Q: The target is a YdhG-like domain-containing protein: MRMDKQAAALRDVLAKIDEMPDHERAMAERIHVIVTENIPEVVPKLMYGMPAYALNGKVVCFFQAASKFKTRYSTFGFEEQATLDDGAMWPTSFALTEMTAEVADRITSLVRKAVS

The starting nanobody, numbered sequentially along its chain, is: EVQLVESGGGVVQPGGSLRLSCAASGFAFSKHSMYWYRQAAGIERELIAAITTAGLAIYVDSVKGRFTISRDNSENTMYLQMNSLRAEDTGLYYCARYNPGDDGFGEVTLDDFSWGQGTLVTVSS

The predicted pose of the binder on its target:
Amino acid sequence: MRMDKQAAALRDVLAKIDEMPDHERAMAERIHVIVTENIPEVVPKLMYGMPAYALNGKVVCFFQAASKFKTRYSTFGFEEQATLDDGAMWPTSFALTEMTAEVADRITSLVRKAVS
Amino acid sequence: EVQLVESGGGVVQPGGSLRLSCAASGFAFSKHSMYWYRQAAGIERELIAAITTAGLAIYVDSVKGRFTISRDNSENTMYLQMNSLRAEDTGLYYCARYNPGDDGFGEVTLDDFSWGQGTLVTVSS
Repeated sequence: MRMDKQAAALRDVLAKIDEMPDHERAMAERIHVIVTENIPEVVPKLMYGMPAYALNGKVVCFFQAASKFKTRYSTFGFEEQATLDDGAMWPTSFALTEMTAEVADRITSLVRKAVS
Repeated sequence: EVQLVESGGGVVQPGGSLRLSCAASGFAFSKHSMYWYRQAAGIERELIAAITTAGLAIYVDSVKGRFTISRDNSENTMYLQMNSLRAEDTGLYYCARYNPGDDGFGEVTLDDFSWGQGTLVTVSS
């Protein structure tokens, strides 16, 4: 019944996205599409009530809604296993206030790098 | 009062097609994601497809490529086009709407959804 567990996890992610205010919900939905289309084996799940995306049981990236966590901006972030290495220092967490085409393209590039 | 009414179920042979409808009333349909669930005999209801307010369709693996979810916000109606039906698709099909909790951190359960009565799909040779 592994499909039951993944279907339940997907339900939970979609429900929590559905709770978000319209602006944040649109960003979360766009990120969900980007991540699931670019990482075919990714499993959506909740991490501390946030949409998160796991590969081989380990979260790769997540979206933190500003309204739910009472922050000035939403966050798109990566966990330790994301292969974003670039010299001795690289960003792993990004503030989001708007999902423009340019932002979506940048997220797509990061997501592809994170699992390469 | 939230009301969800499924229709379009029936008996079909394997490989056949059906189109399900979910007529919604009592809420601002265009402001809610909508869900299709399926319940086979002896099993809990399970998610099979969802469609967001923006029309983004999301499917579980077992129905990808065979089922298409869609919505018409002007008619307050959600649809499920089911093609290439298999015996294992037999079950009671429900449309659902998620009802958010107060604090947003609560566990998601089936009791957090509003449900229709279901429409029966039987795939039999």

A: All structures and binding outcomes discussed here are computational predictions rather than measurements.

Q: What does P to R at position 100, in the binder's CDR3, do?

A: This design is predicted to bind more tightly than the starting one. Proline only rests against the target's E19. Arginine keeps that contact and reaches the target's D18, forming a salt bridge and a hydrogen bond to its backbone. The binder's Y35 also gains a hydrogen bond to D18. A positive charge seems to suit this acidic patch despite the target's nearby R25. R100 is carried forward in the best design so far.

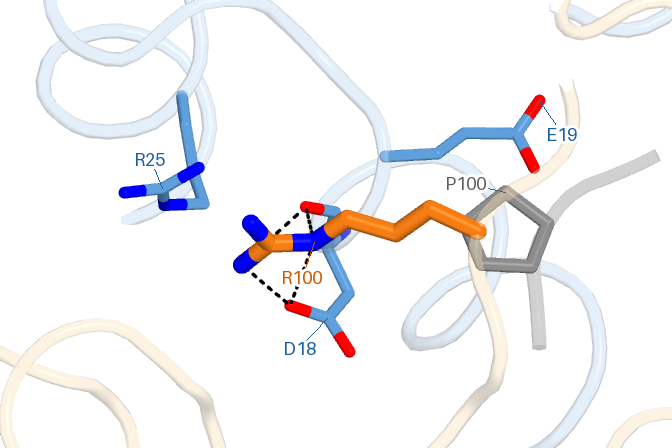
P to R at position 100, with the old side chain gray, the new one orange, and target residues D18, E19 and R25 blue. These views use one predicted model apiece and draw its polar contacts as dashes; the description keeps to bonds found in a majority of the models.

Q: Building on that, what about F to S at position 105 in CDR3?

A: Predicted binding is about the same. Phenylalanine lies against the target's K68, whereas serine only grazes its K16 and E19, and the binder's G104 loses a backbone hydrogen bond to K68. These contacts with K68 appear to add little. With no gain, F105 stays.

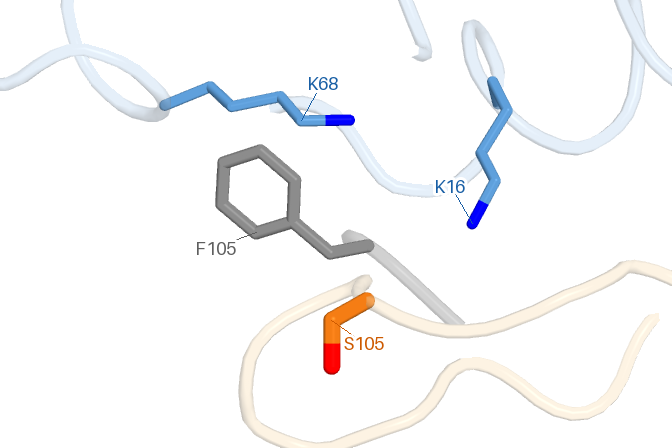
F to S at position 105, with target residues K16 and K68.

Q: And V to K at position 108, further along that loop?

A: It is predicted to bind far more weakly than the best design so far. Valine nestles among R11, D12, A15 and K16 on a target helix. The variant has no reliable modelled arrangement, so its contacts are unknown, but lysine may be too long, and its charge could be repelled by R11 and K16.

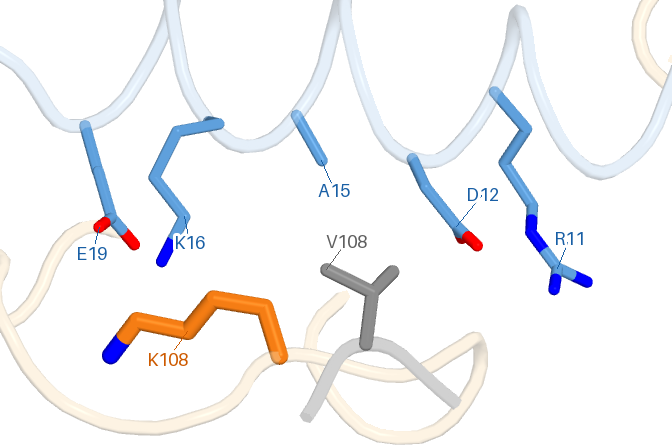
V to K at position 108, with target residues R11, D12, A15, K16 and E19.

Q: How does Y to N at position 98, also in CDR3, fare?

A: The substitution is predicted to impair binding severely. Tyrosine covers the target's A15 and E19 and hydrogen-bonds to E19. With asparagine, the binder cannot be placed with confidence. Although it can form hydrogen bonds, asparagine probably lacks the reach and surface to replace the ring.

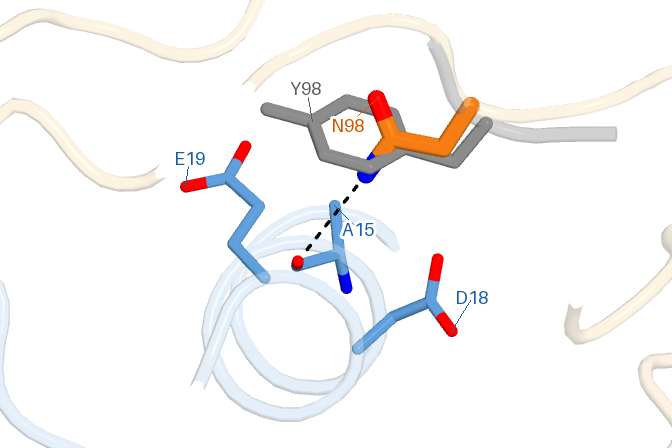
Y to N at position 98, with target residues A15, D18 and E19.

Q: What about Y to K at position 98?

A: This design is predicted to bind more weakly. Lysine touches the target's A15 and D18 and forms a salt bridge with E19. Elsewhere in the binder, S33 gains hydrogen bonds to D18 while Y35 loses its own, and V60 leaves the target's A7. A new charge pair apparently cannot make up for the ring and the other lost contacts.

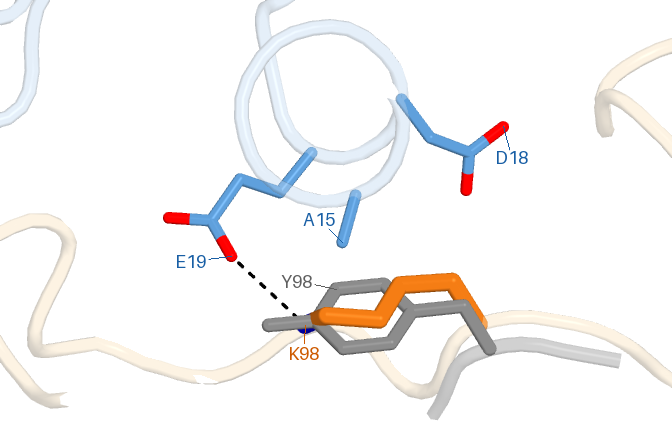
Y to K at position 98, with target residues A15, D18 and E19.

Q: What happens with V to M at position 108?

A: Much weaker binding is predicted. Valine's fit against the target helix gives way to an uncertain complex. Since uncharged methionine fares poorly just as lysine does, charge alone cannot explain both results. The likelier lesson is that this spot needs a compact side chain.

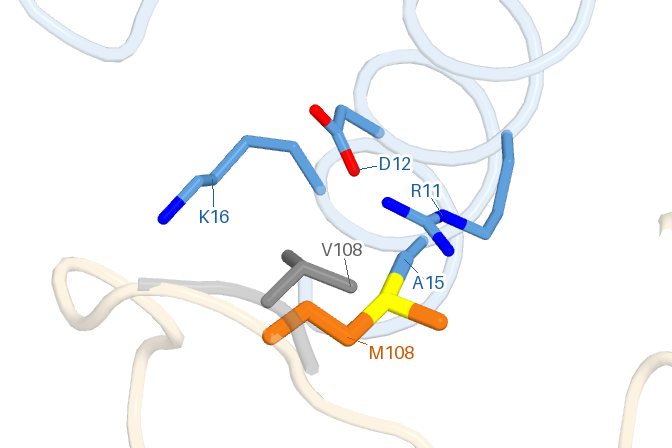
V to M at position 108, with target residues R11, D12, A15 and K16.

Q: And Y to H at position 98?

A: That is predicted to impair binding. Histidine still lies against the target's A15 and E19 but lacks tyrosine's hydrogen bond to E19. Hydrogen bonding to the target's D18 also shifts from the binder's Y35 to its S33. The smaller ring seems to do only part of tyrosine's job.

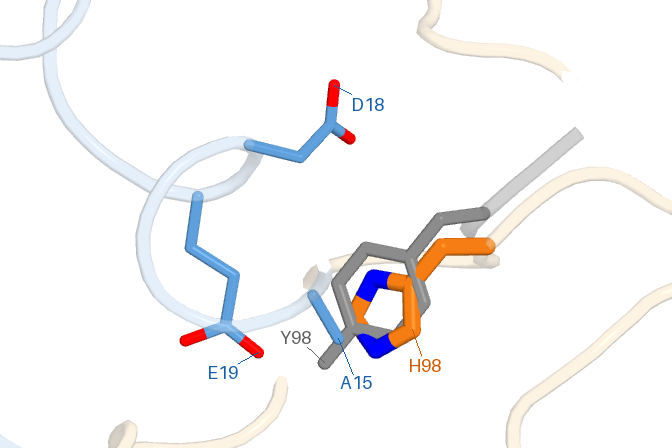
Y to H at position 98, with target residues A15, D18 and E19.

Q: What comes of R to G at position 100?

A: The design is predicted to bind more weakly. Without a side chain, glycine gives up arginine's salt bridge, hydrogen bond and packing with the target's D18, and hardly reaches E19. It may also loosen the loop. R100 is retained.

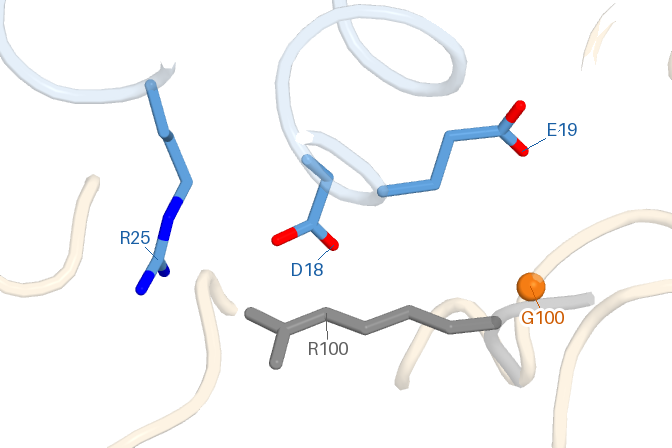
R to G at position 100, with target residues D18, E19 and R25.

Q: How about Y to L at position 98?

A: Leucine is predicted to impair binding greatly. It contacts the target's A15 and D18 but no longer engages E19. Although the binder's S33 gains a hydrogen bond to D18, its R100 loses the salt bridge there, and its V108 loses contact with the target's D12 and K16. This suggests that Y98, which stays, also helps seat the rest of CDR3.

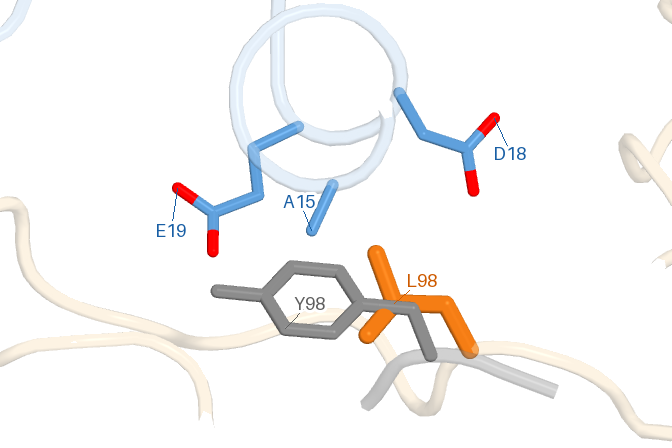
Y to L at position 98, with target residues A15, D18 and E19.

Q: In CDR2, what does A to N at position 54 do?

A: Predicted binding is essentially unchanged, so A54 remains. Alanine only brushes the target's E29, while asparagine hydrogen-bonds to it. The new bond may merely repay the cost of taking those polar groups away from water.

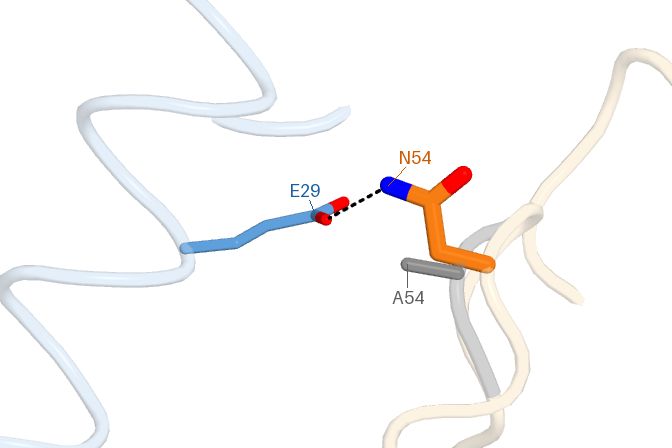
A to N at position 54, with target residue E29.

Q: And Y to E at position 35, in CDR1?

A: This design is predicted to bind far more weakly. Tyrosine sits against the target's L14 and hydrogen-bonds to both the L14 backbone and D18. No dependable complex emerges for glutamate, which would plausibly put a negative charge beside a hydrophobic leucine and an acidic aspartate.

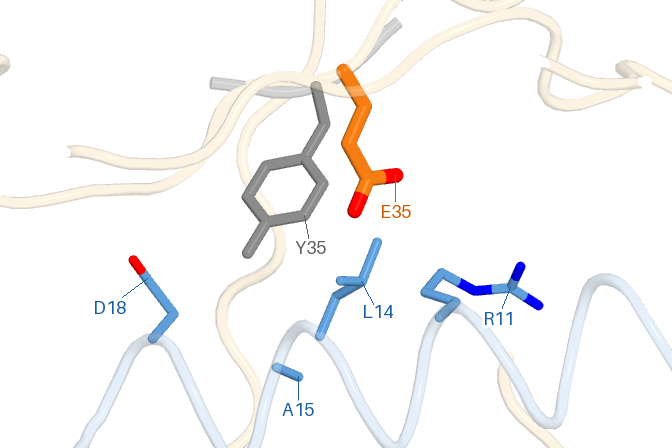
Y to E at position 35, with target residues R11, L14, A15 and D18.

Q: What is the effect of F to G at position 113, in CDR3?

A: It is predicted to impair binding sharply. Phenylalanine lies against the target's R11, and aromatic rings generally pair well with arginine's flat, charged end. With glycine, the binder's placement is uncertain. Losing the ring could remove both that contact and support for the loop's shape.

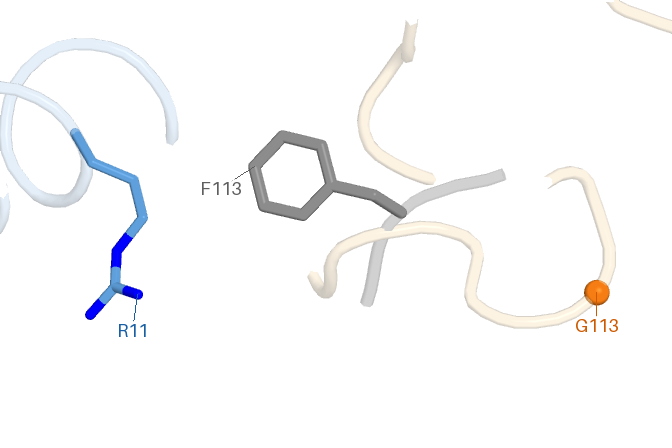
F to G at position 113, overlaid on the earlier design's pose, with target residue R11.

Q: What about Y to V at position 35?

A: Binding is predicted to be much weaker, and the model does not settle on a trustworthy arrangement. Valine is hydrophobic, which might suit the target's L14, but it is short and has no hydroxyl to reproduce tyrosine's hydrogen bonds to L14 and D18.

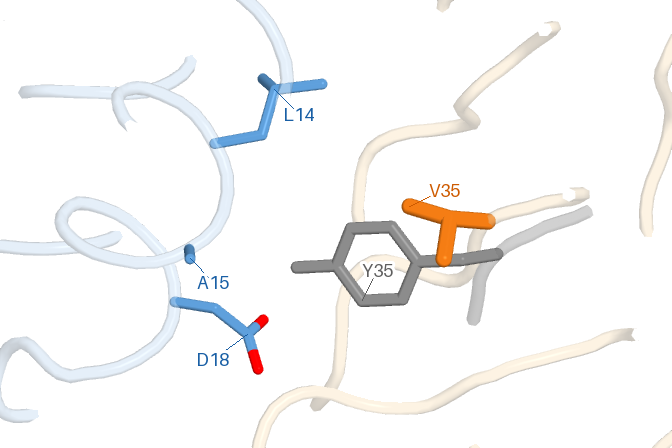
Y to V at position 35, with target residues L14, A15 and D18.

Q: And Y to L at position 35?

A: This too is predicted to bind far more weakly, with no reliable picture of the new contacts. A larger aliphatic side chain still cannot stand in for tyrosine. Together, the substitutions here suggest a need for both ring and hydroxyl, though none separates their roles. Y35 stays.

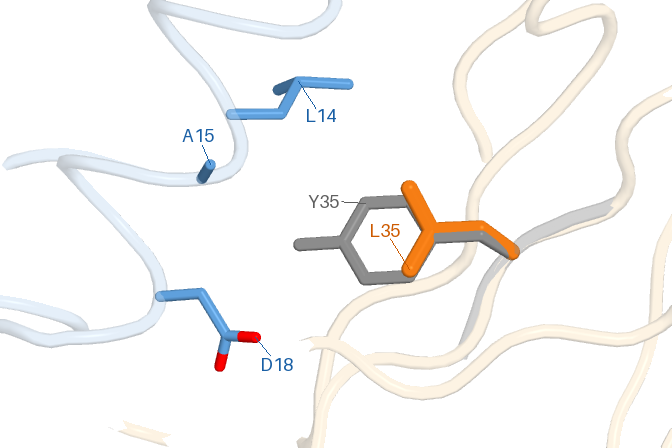
Y to L at position 35, overlaid on the earlier design's pose, with target residues L14, A15 and D18.

Q: How does Y to T at position 59, in CDR2, turn out?

A: The substitution is predicted to impair binding. Tyrosine only skims the target's L10, and threonine makes no consistent contact, so direct contacts explain little. The binder's neighboring V60 does lose its packing against the target's A7, hinting that Y59 helps position this stretch.

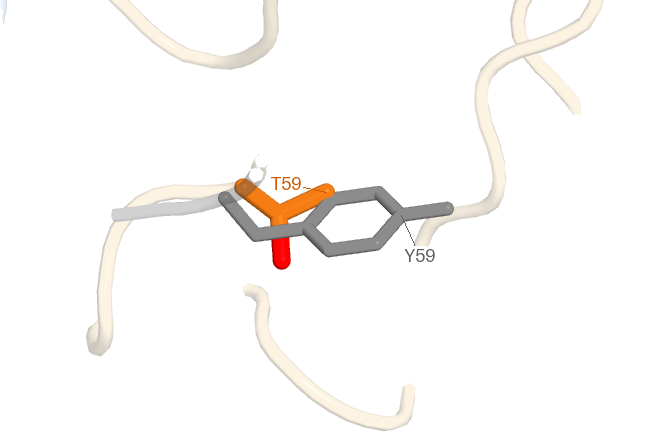
Y to T at position 59, with no target residue near enough to be drawn.

Q: What does R to N at position 100 do?

A: It is predicted to bind more weakly than the best design so far. Asparagine touches the target's E19 but loses arginine's hold on D18, and the binder's Y35 loses its hydrogen bond there too. New hydrogen bonds from the binder's S33, T53 and V108 to the target's D18, R25 and R11, respectively, do not compensate. Proline, glycine and asparagine all trail arginine, pointing to the value of its length and charge.

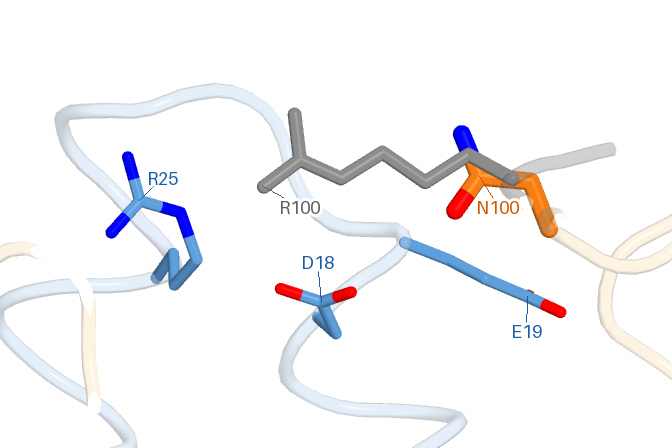
R to N at position 100, with target residues D18, E19 and R25.

Q: And L to W at position 56, in CDR2?

A: This design is predicted to bind far more tightly. Leucine contacts the target's E29 and V33, whereas tryptophan lies across its R30 and V33, and the binder's T52 gains a hydrogen bond to E29. The broad ring probably covers this helix better, suiting both valine and the long arginine side chain. W56 joins R100 in the best design so far.

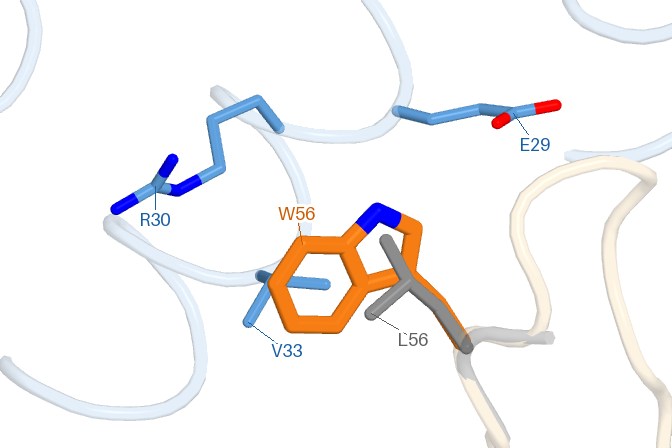
L to W at position 56, with target residues E29, R30 and V33.

Q: What happens with S to F at position 33, in CDR1?

A: Phenylalanine is predicted to improve binding and is kept. In the best design so far, serine scarcely meets the target's D18 and E29. The ring reaches its L14, I17, D18, R25 and E29, and the binder's W56 now touches E29 as well. It appears to fill space between the target's helices that serine leaves open.

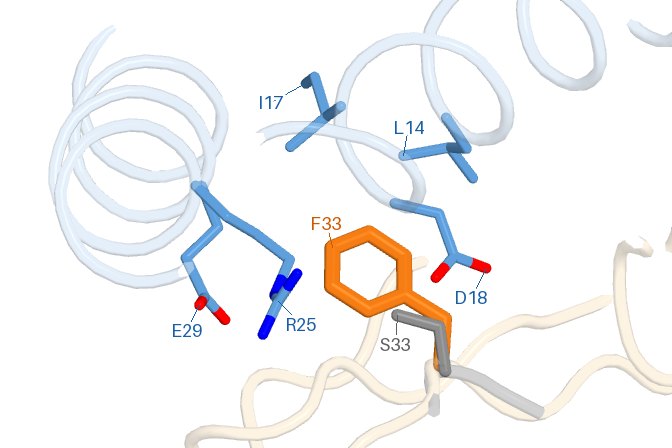
S to F at position 33, with target residues L14, I17, D18, R25 and E29.

Q: Which design is best overall?

A: It combines P to R at position 100, L to W at position 56 and S to F at position 33. It is predicted to bind far more tightly than the starting nanobody, with a confidently modelled interface. Its sequence is: EVQLVESGGGVVQPGGSLRLSCAASGFAFSKHFMYWYRQAAGIERELIAAITTAGWAIYVDSVKGRFTISRDNSENTMYLQMNSLRAEDTGLYYCARYNRGDDGFGEVTLDDFSWGQGTLVTVSS

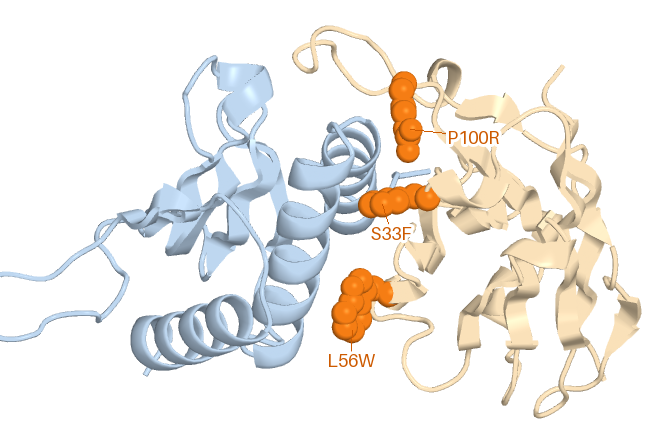
The whole final complex, with the target pale blue, the binder pale orange, and the substituted side chains F33, W56 and R100 as orange spheres.

Q: What does this target want from a binder?

A: The predictions favor aromatic side chains along its helices. The binder's F33 fits among the target's L14, I17 and R25, W56 covers the target's R30 and V33, and F113 meets its R11. Around the target's acidic D18 and E19, they favor tyrosines at binder positions 35 and 98, which both pack and hydrogen-bond, and a long, positive arginine at 100. Compact valine suits position 108, and tyrosine is worth keeping at 59 despite little direct contact.

They argue against long side chains at 108, smaller replacements at 35, 98, 100 or 113, and trading a well-placed ring for a salt bridge. Positions 54 and 105 tolerate the substitutions tried but gain nothing, so an added hydrogen bond is not by itself a reason to expect tighter binding.